# Design review: a minibinder against basic blue protein

The target is basic blue protein, a small plant copper protein, here from a legume of the 50 kb inversion clade.

Target sequence: MGERRDNGASIIVMVLFSMFVFHCKKIDADTYTVGDESGWTFDVQNWPSGKTFKEGDILVFNYTPEVHNVVRVNEYGYNSCVALGGSKFYESGADRITLAKGPNYFICSIPGHCNSGMMKIALNAN

Starting binder, a helical design of 68 residues: SLAYQYLVLRLQKELGGELSDFEIMKLASEEYKRIMAAAKSAAERERIFARLAAEYRKLKREVEAAQQ

The site on the target is mostly loop: Phe42 and Asp43, the stretch from Thr64 to Asn69, Glu91, and Ile110 to Gly112. His113, Ser116 and Gly117 add a helical portion.

All structures and changes in binding described here are predictions, not measurements. Each round compares a variant with the incumbent, the best design so far. The first incumbent is the starting binder, which has no reliable placement on the target.

## Round 1: Ser29 to Glu

The predicted effect of Ser29 to Glu on binding is favorable, and the variant becomes the incumbent. The binder now takes a defined position, with Glu29, on its second helix, resting against target Val67 and hydrogen bonding to target His68. Glutamate plausibly reaches a partner that serine is too short to engage.

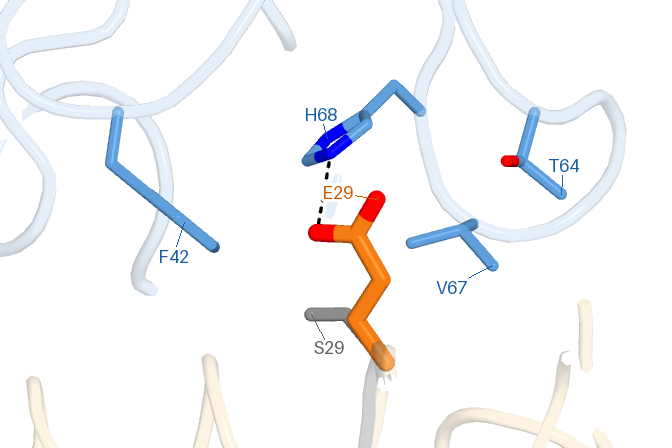
Ser29 to Glu, with the old side chain in gray, the new one in orange, and target Phe42, Thr64, Val67 and His68 in blue. Only one of the repeated predictions is pictured each time, with dashes for its possible hydrogen bonds; the text goes by what most predictions agree on, which may be fewer bonds.

## Round 2: Phe22 to Leu

It seems from the prediction that the Phe22 to Leu variant binds far more strongly than the incumbent, which it replaces. Both side chains lie against target Phe42 from the second helix, so the contacts alone do not explain the gain. The smaller leucine may fit beside that ring more comfortably than another rigid ring does.

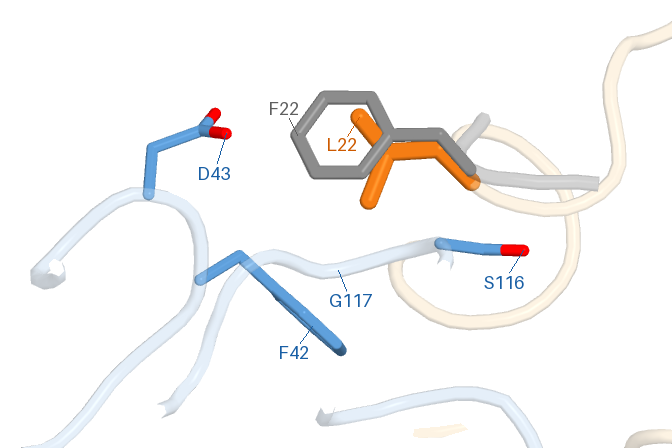
Phe22 to Leu, with target Phe42, Asp43, Ser116 and Gly117.

## Round 3: Glu29 to Leu

Were the binder to take on Glu29 to Leu, the expected result would be a large loss of binding. Leucine still touches target Val67 and also meets Phe42, but it gives up both packing and hydrogen bonding with target His68. Hydrophobic contact appears to be a poor substitute for that polar interaction. Glu29 stays.

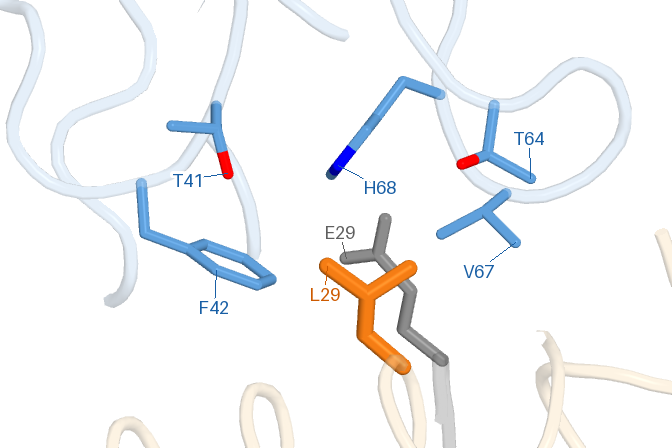
Glu29 to Leu, with target Thr41, Phe42, Thr64, Val67 and His68.

## Round 4: Ser1 to Gln and Leu22 to Phe

The computed change in binding for Ser1 to Gln with Leu22 to Phe is a decrease, and neither is kept. At the binder's N-terminus, Ser1 hydrogen bonds to the backbone and side chain of target Glu66, whereas glutamine only leans on it. Binder Tyr32 gains a hydrogen bond to Glu66, and position 22 still meets target Phe42. Round 2 makes phenylalanine a suspect, but the lost serine bonds may also matter.

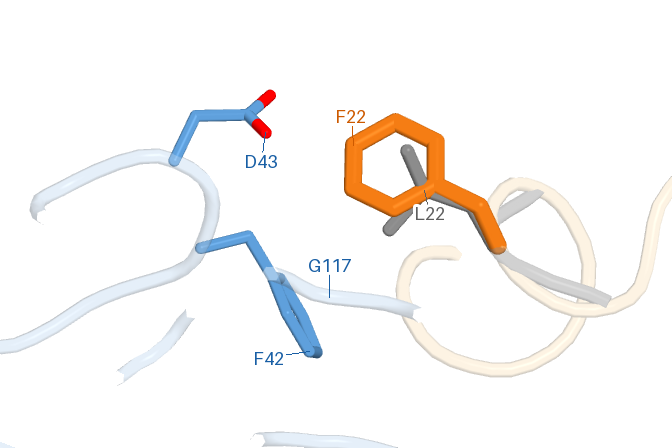
Leu22 to Phe, with target Phe42, Asp43 and Gly117.

## Round 5: Lys33 to Tyr

With Lys33 to Tyr, predicted binding comes out far weaker than for the incumbent. Lys33, on the second helix, lies against target Thr64, while tyrosine hardly reaches it. A new hydrogen bond from binder Tyr32 to target Glu66 does not compensate. The bulky ring probably cannot settle where a slimmer polar chain can, and Lys33 remains.

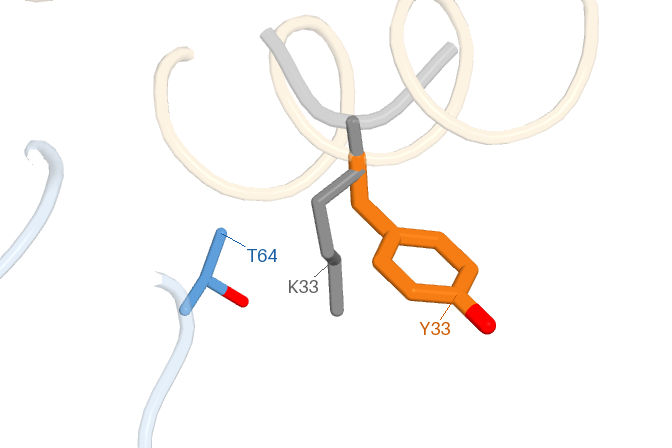
Lys33 to Tyr, with target Thr64.

## Round 6: Gln5 to Trp and Lys26 to Leu

The predicted effect of Gln5 to Trp with Lys26 to Leu is strongly unfavorable, so the incumbent stands. On the first helix, tryptophan sits against target Pro111, which glutamine only grazes. On the second, leucine meets target Phe42 as lysine does. These contacts do not account for the loss. Removing a positive charge near target Asp43 could contribute, as could the bulk of tryptophan, but neither change is tested alone.

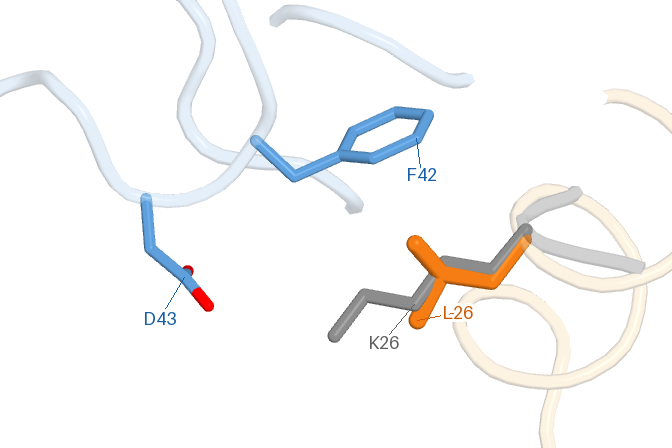
Lys26 to Leu, with target Phe42 and Asp43.

## Round 7: Glu29 to Asp

As modelled, the Glu29 to Asp variant seems to bind far less strongly than the incumbent and is dropped. Glutamate touches target Val67 and hydrogen bonds to His68, but with aspartate the binder has no dependable position at all. The charge is the same and the chain is one methylene shorter, which suggests that reach is essential here.

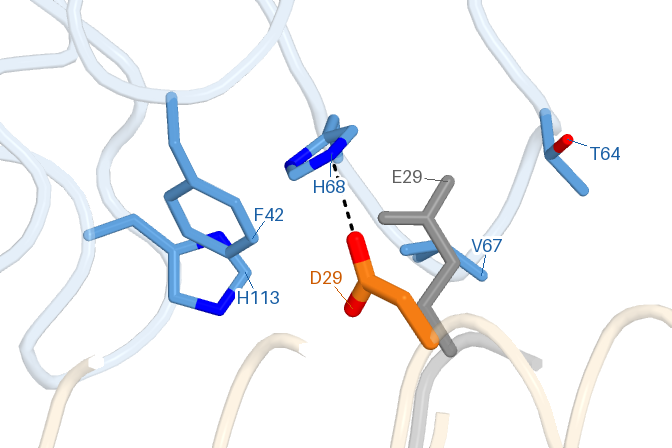
Glu29 to Asp, with target Phe42, Thr64, Val67, His68 and His113.

## Round 8: Leu22 to Tyr and Glu29 to Ile

Were the binder to adopt Leu22 to Tyr and Glu29 to Ile, a large loss of binding would be expected. The variant cannot be placed with confidence, so its contacts are unknown. It puts a ring back beside target Phe42 and removes the hydrogen-bonding partner of target His68. Earlier rounds argue against both moves, though their shares cannot be separated. Neither is carried forward.

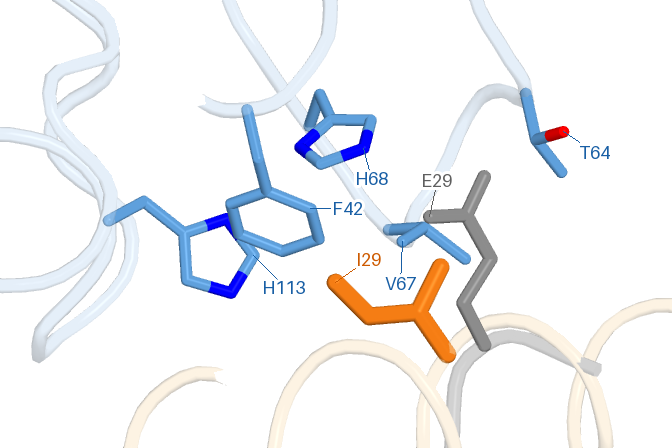
Glu29 to Ile, with the variant laid onto the earlier design's pose beside target Phe42, Thr64, Val67, His68 and His113.

## Round 9: Tyr4 to Glu and Gln5 to Phe

For Tyr4 to Glu with Gln5 to Phe, the computed change in binding is a steep decrease. In the incumbent, which is retained, Tyr4 on the first helix nestles among target Val67, Ile110 and His113 and hydrogen bonds to the histidine, while Gln5 brushes target Pro111. The variant has no trustworthy pose. A charge in that largely hydrophobic setting is a plausible cause, although Phe5 may contribute.

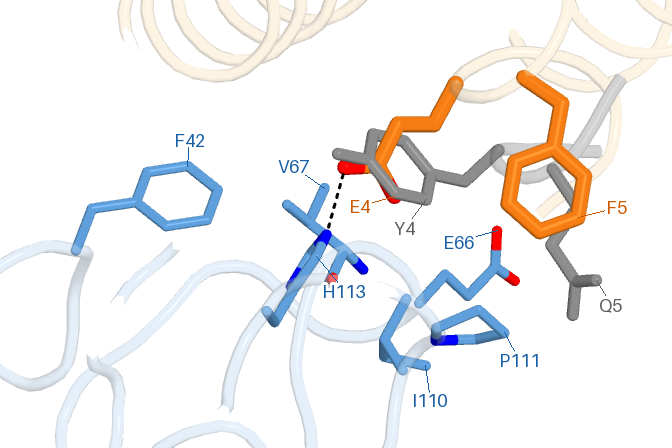
Tyr4 to Glu and Gln5 to Phe, with target Val67, Ile110, Pro111 and His113 among the residues drawn.

## Round 10: Tyr4 to Phe

With Tyr4 to Phe, modelled binding comes out weaker than for the incumbent, and Tyr4 stays. The ring still meets target Val67 and His113 and trades Ile110 for Phe42, but the hydrogen bond to His113 goes with the hydroxyl. Binder Met25 also loses touch with His113. New contacts, from binder Leu22 to target Gly117 and from binder Glu29 to target Thr41 and Phe42, do not make up the difference. The hydroxyl likely helps align the binder on His113.

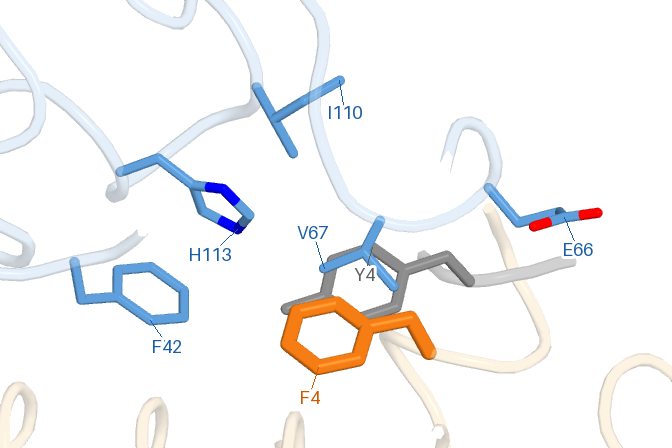
Tyr4 to Phe, with target Phe42, Glu66, Val67, Ile110 and His113.

## Round 11: Ser1 to Tyr and Phe49 to Lys

The predicted effect of Ser1 to Tyr with Phe49 to Lys is favorable, and both enter the new incumbent. Ser1 engages only target Glu66. Tyr1 holds that residue through packing and a hydrogen bond from its own backbone, spreads onto target Asn69 and Ile110, and hydrogen bonds to Glu91. On the third helix, Phe49 has no lasting target contact, whereas Lys49 brings a positive side chain against the acidic Glu66. Binder Gln5 also settles onto target Pro111. Either change, or both, could supply the gain.

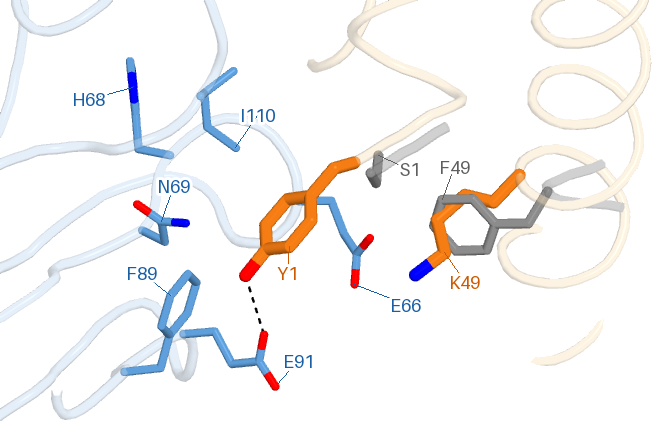
Ser1 to Tyr and Phe49 to Lys, with target Glu66, His68, Asn69, Phe89, Glu91 and Ile110.

## Round 12: Tyr1 to Ile

It seems that the Tyr1 to Ile variant, as computed, binds about as strongly as the incumbent, which keeps its place. Isoleucine stays against target Glu66 and Ile110 but loses Asn69 and the hydrogen bonds of Tyr1. Meanwhile, binder Tyr32 switches from packing to hydrogen bonding with Glu66, and binder Lys49 forms a salt bridge to it. The bond to target Glu91 thus looks dispensable, or at least replaceable.

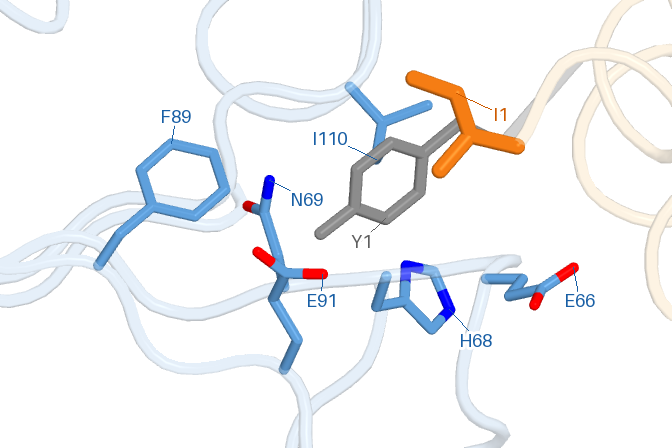
Tyr1 to Ile, with target Glu66, His68, Asn69, Phe89, Glu91 and Ile110.

## Round 13: Leu22 to Met

Were the binder to take on Leu22 to Met, essentially no change in binding would be expected, so Leu22 remains. Methionine keeps the contact with target Phe42 and extends to Asp43 and Gly117. Around target Glu66, the binder gains the Lys49 salt bridge but loses the Tyr1 backbone bond and the Tyr32 packing. A nonaromatic hydrophobic chain appears sufficient at position 22, with no net benefit from extra reach.

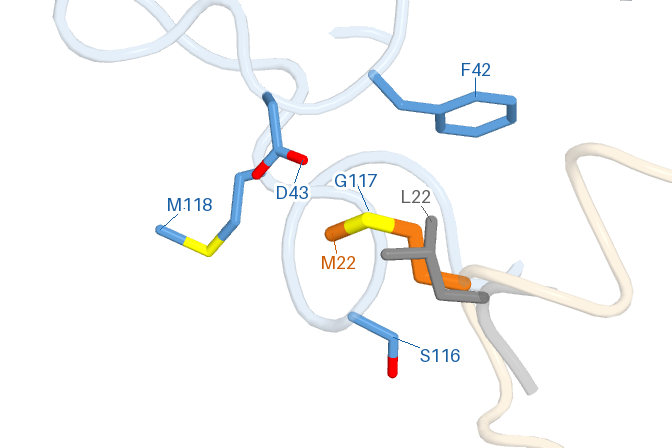
Leu22 to Met, with target Phe42, Asp43, Ser116, Gly117 and Met118.

## Round 14: Lys49 to Arg

The computed change in binding for Lys49 to Arg is negligible, and Lys49 is retained. Both side chains lie against target Glu66. Each is long and positively charged, which probably makes them interchangeable beside this carboxylate.

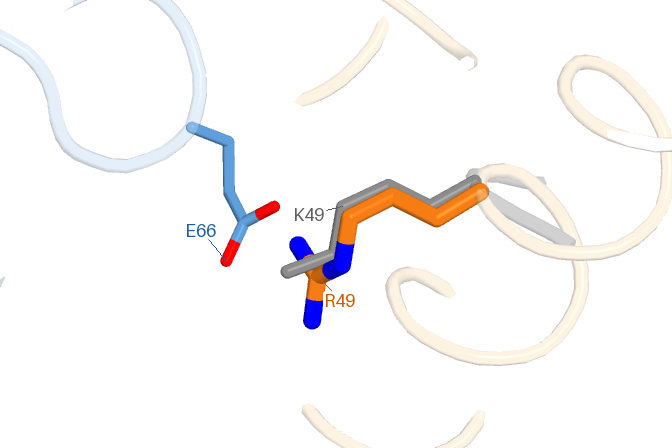
Lys49 to Arg, with target Glu66.

## Round 15: Tyr32 to Lys

With Tyr32 to Lys, predicted binding comes out weaker than for the incumbent. Tyr32, on the second helix, covers target Thr64, Glu66 and Val67. Lysine loses Thr64 and adds a hydrogen bond to the backbone of target Pro65. Binder Tyr1 also shifts toward target Val67 and His68, leaving Asn69 and giving up its hydrogen bonds to Glu66 and Glu91. The broad ring of Tyr32 may help seat the binder along this loop, and it is kept.

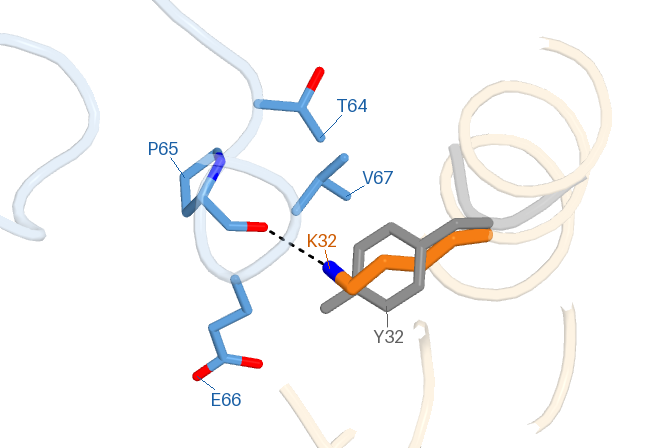
Tyr32 to Lys, with target Thr64, Pro65, Glu66 and Val67.

## Round 16: Met25 to Phe and Glu46 to Arg

The predicted effect of Met25 to Phe with Glu46 to Arg is roughly neutral, and neither is adopted. Met25, on the second helix, fits among target Phe42, Gly112, His113 and Ser116, and phenylalanine keeps all but Ser116. Position 46, on the third helix, has no persistent target contact either way. Bonds around target Glu66 rearrange, and binder Glu29 loses its packing against target His68. Position 25 appears to tolerate another large hydrophobic residue, unless the two changes offset each other.

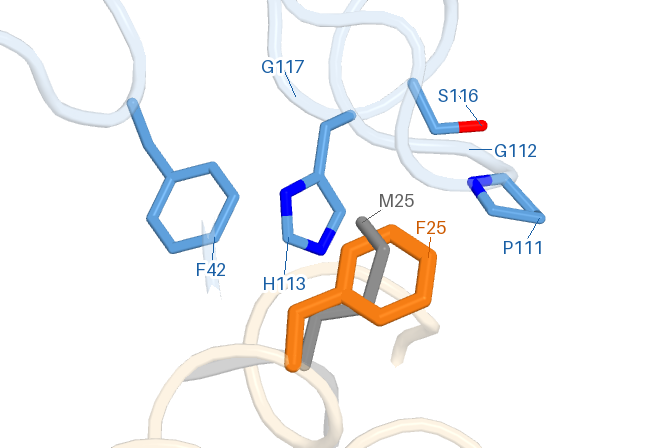
Met25 to Phe, with target Phe42, Pro111, Gly112, His113, Ser116 and Gly117.

## Round 17: Tyr1 to Gln and Met25 to Gln

In the prediction, the variant with Tyr1 to Gln and Met25 to Gln seems to bind far less strongly than the incumbent, and it is set aside. Gln1 keeps only its backbone bond to target Glu66 and contact with Ile110. Gln25 still touches target Phe42 and His113 and adds hydrogen bonds to His113 and the Pro111 backbone, but loses Gly112 and Ser116. Binder Gln5 comes away from Pro111. Burying an amide may cost more than its new bonds repay, although the reduced packing at position 1 could also be responsible.

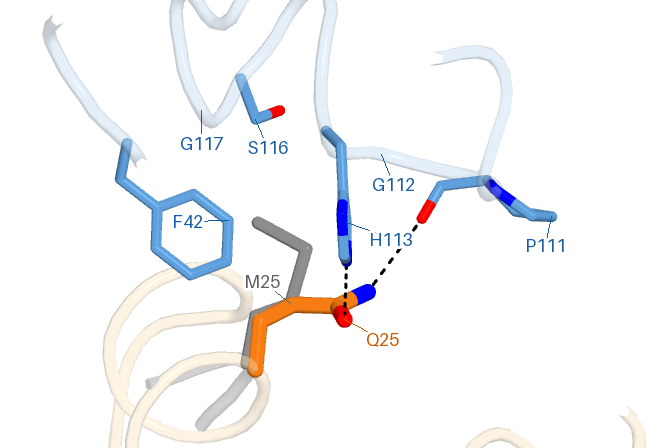
Met25 to Gln, with target Phe42, Pro111, Gly112, His113, Ser116 and Gly117.

## Round 18: Lys33 to Gln

Were the binder to take on Lys33 to Gln, binding would be expected to stay about the same, so the incumbent holds. Glutamine hydrogen bonds to target Thr64 where lysine rests against it, and the contacts around target Glu66 shift as in round 13. A positive charge appears unnecessary at this position.

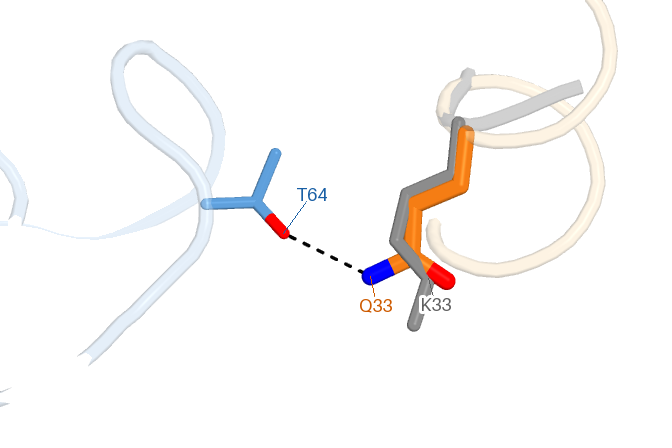
Lys33 to Gln, with target Thr64.

## Round 19: Lys33 to Asn

The computed change in binding for Lys33 to Asn is close to none, and Lys33 stays. The shorter amide also replaces packing on target Thr64 with a hydrogen bond, accompanied by the same rearrangement at target Glu66. Set beside tyrosine and glutamine, this suggests that the position accepts polar chains of several lengths more readily than a bulky ring.

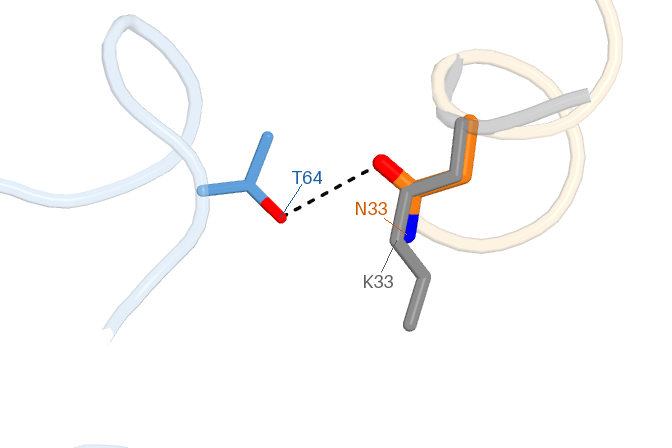
Lys33 to Asn, with target Thr64.

## The final design

The best design overall is the incumbent from round 11, which carries Ser1 to Tyr, Phe22 to Leu, Ser29 to Glu and Phe49 to Lys. It ranks far above the start in predicted binding, and its interface is modelled with confidence.

Final sequence: YLAYQYLVLRLQKELGGELSDLEIMKLAEEEYKRIMAAAKSAAERERIKARLAAEYRKLKREVEAAQQ

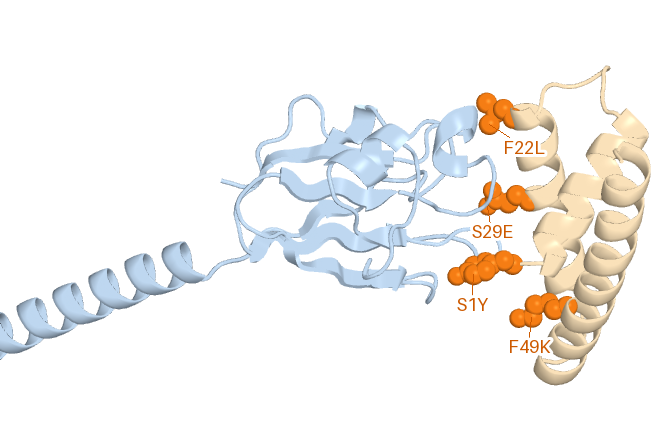
The whole final complex, with the target in pale blue, the binder in pale orange, and side chains that differ from the start as orange spheres.

## What this target wants from a binder

The predictions favor an interface carried by the binder's second helix and supported by the start of the first. Position 29 needs glutamate, apparently for both its reach and its hydrogen bond to target His68. Position 22 does best with leucine or methionine against target Phe42. Tyrosine is preferred at position 4, where it bonds to target His113, and at position 32, where it covers target Thr64, Glu66 and Val67.

Paired changes give less certain support to a large hydrophobic residue at position 25 and to keeping Lys26, which forms a salt bridge with target Asp43 in the final model. There is more freedom elsewhere, with similar predicted binding for tyrosine or isoleucine at position 1, lysine or arginine at 49, and lysine, glutamine or asparagine at 33.

The predictions disfavor aromatic rings at 22 and 33, a shorter or nonpolar chain at 29, loss of the hydroxyl at 4, and lysine at 32. Added contacts alone are a poor guide, since several variants gain hydrogen bonds and still rank lower. The favored designs keep hydrophobic packing around target Phe42 together with the hydrogen bonds to target His68 and His113.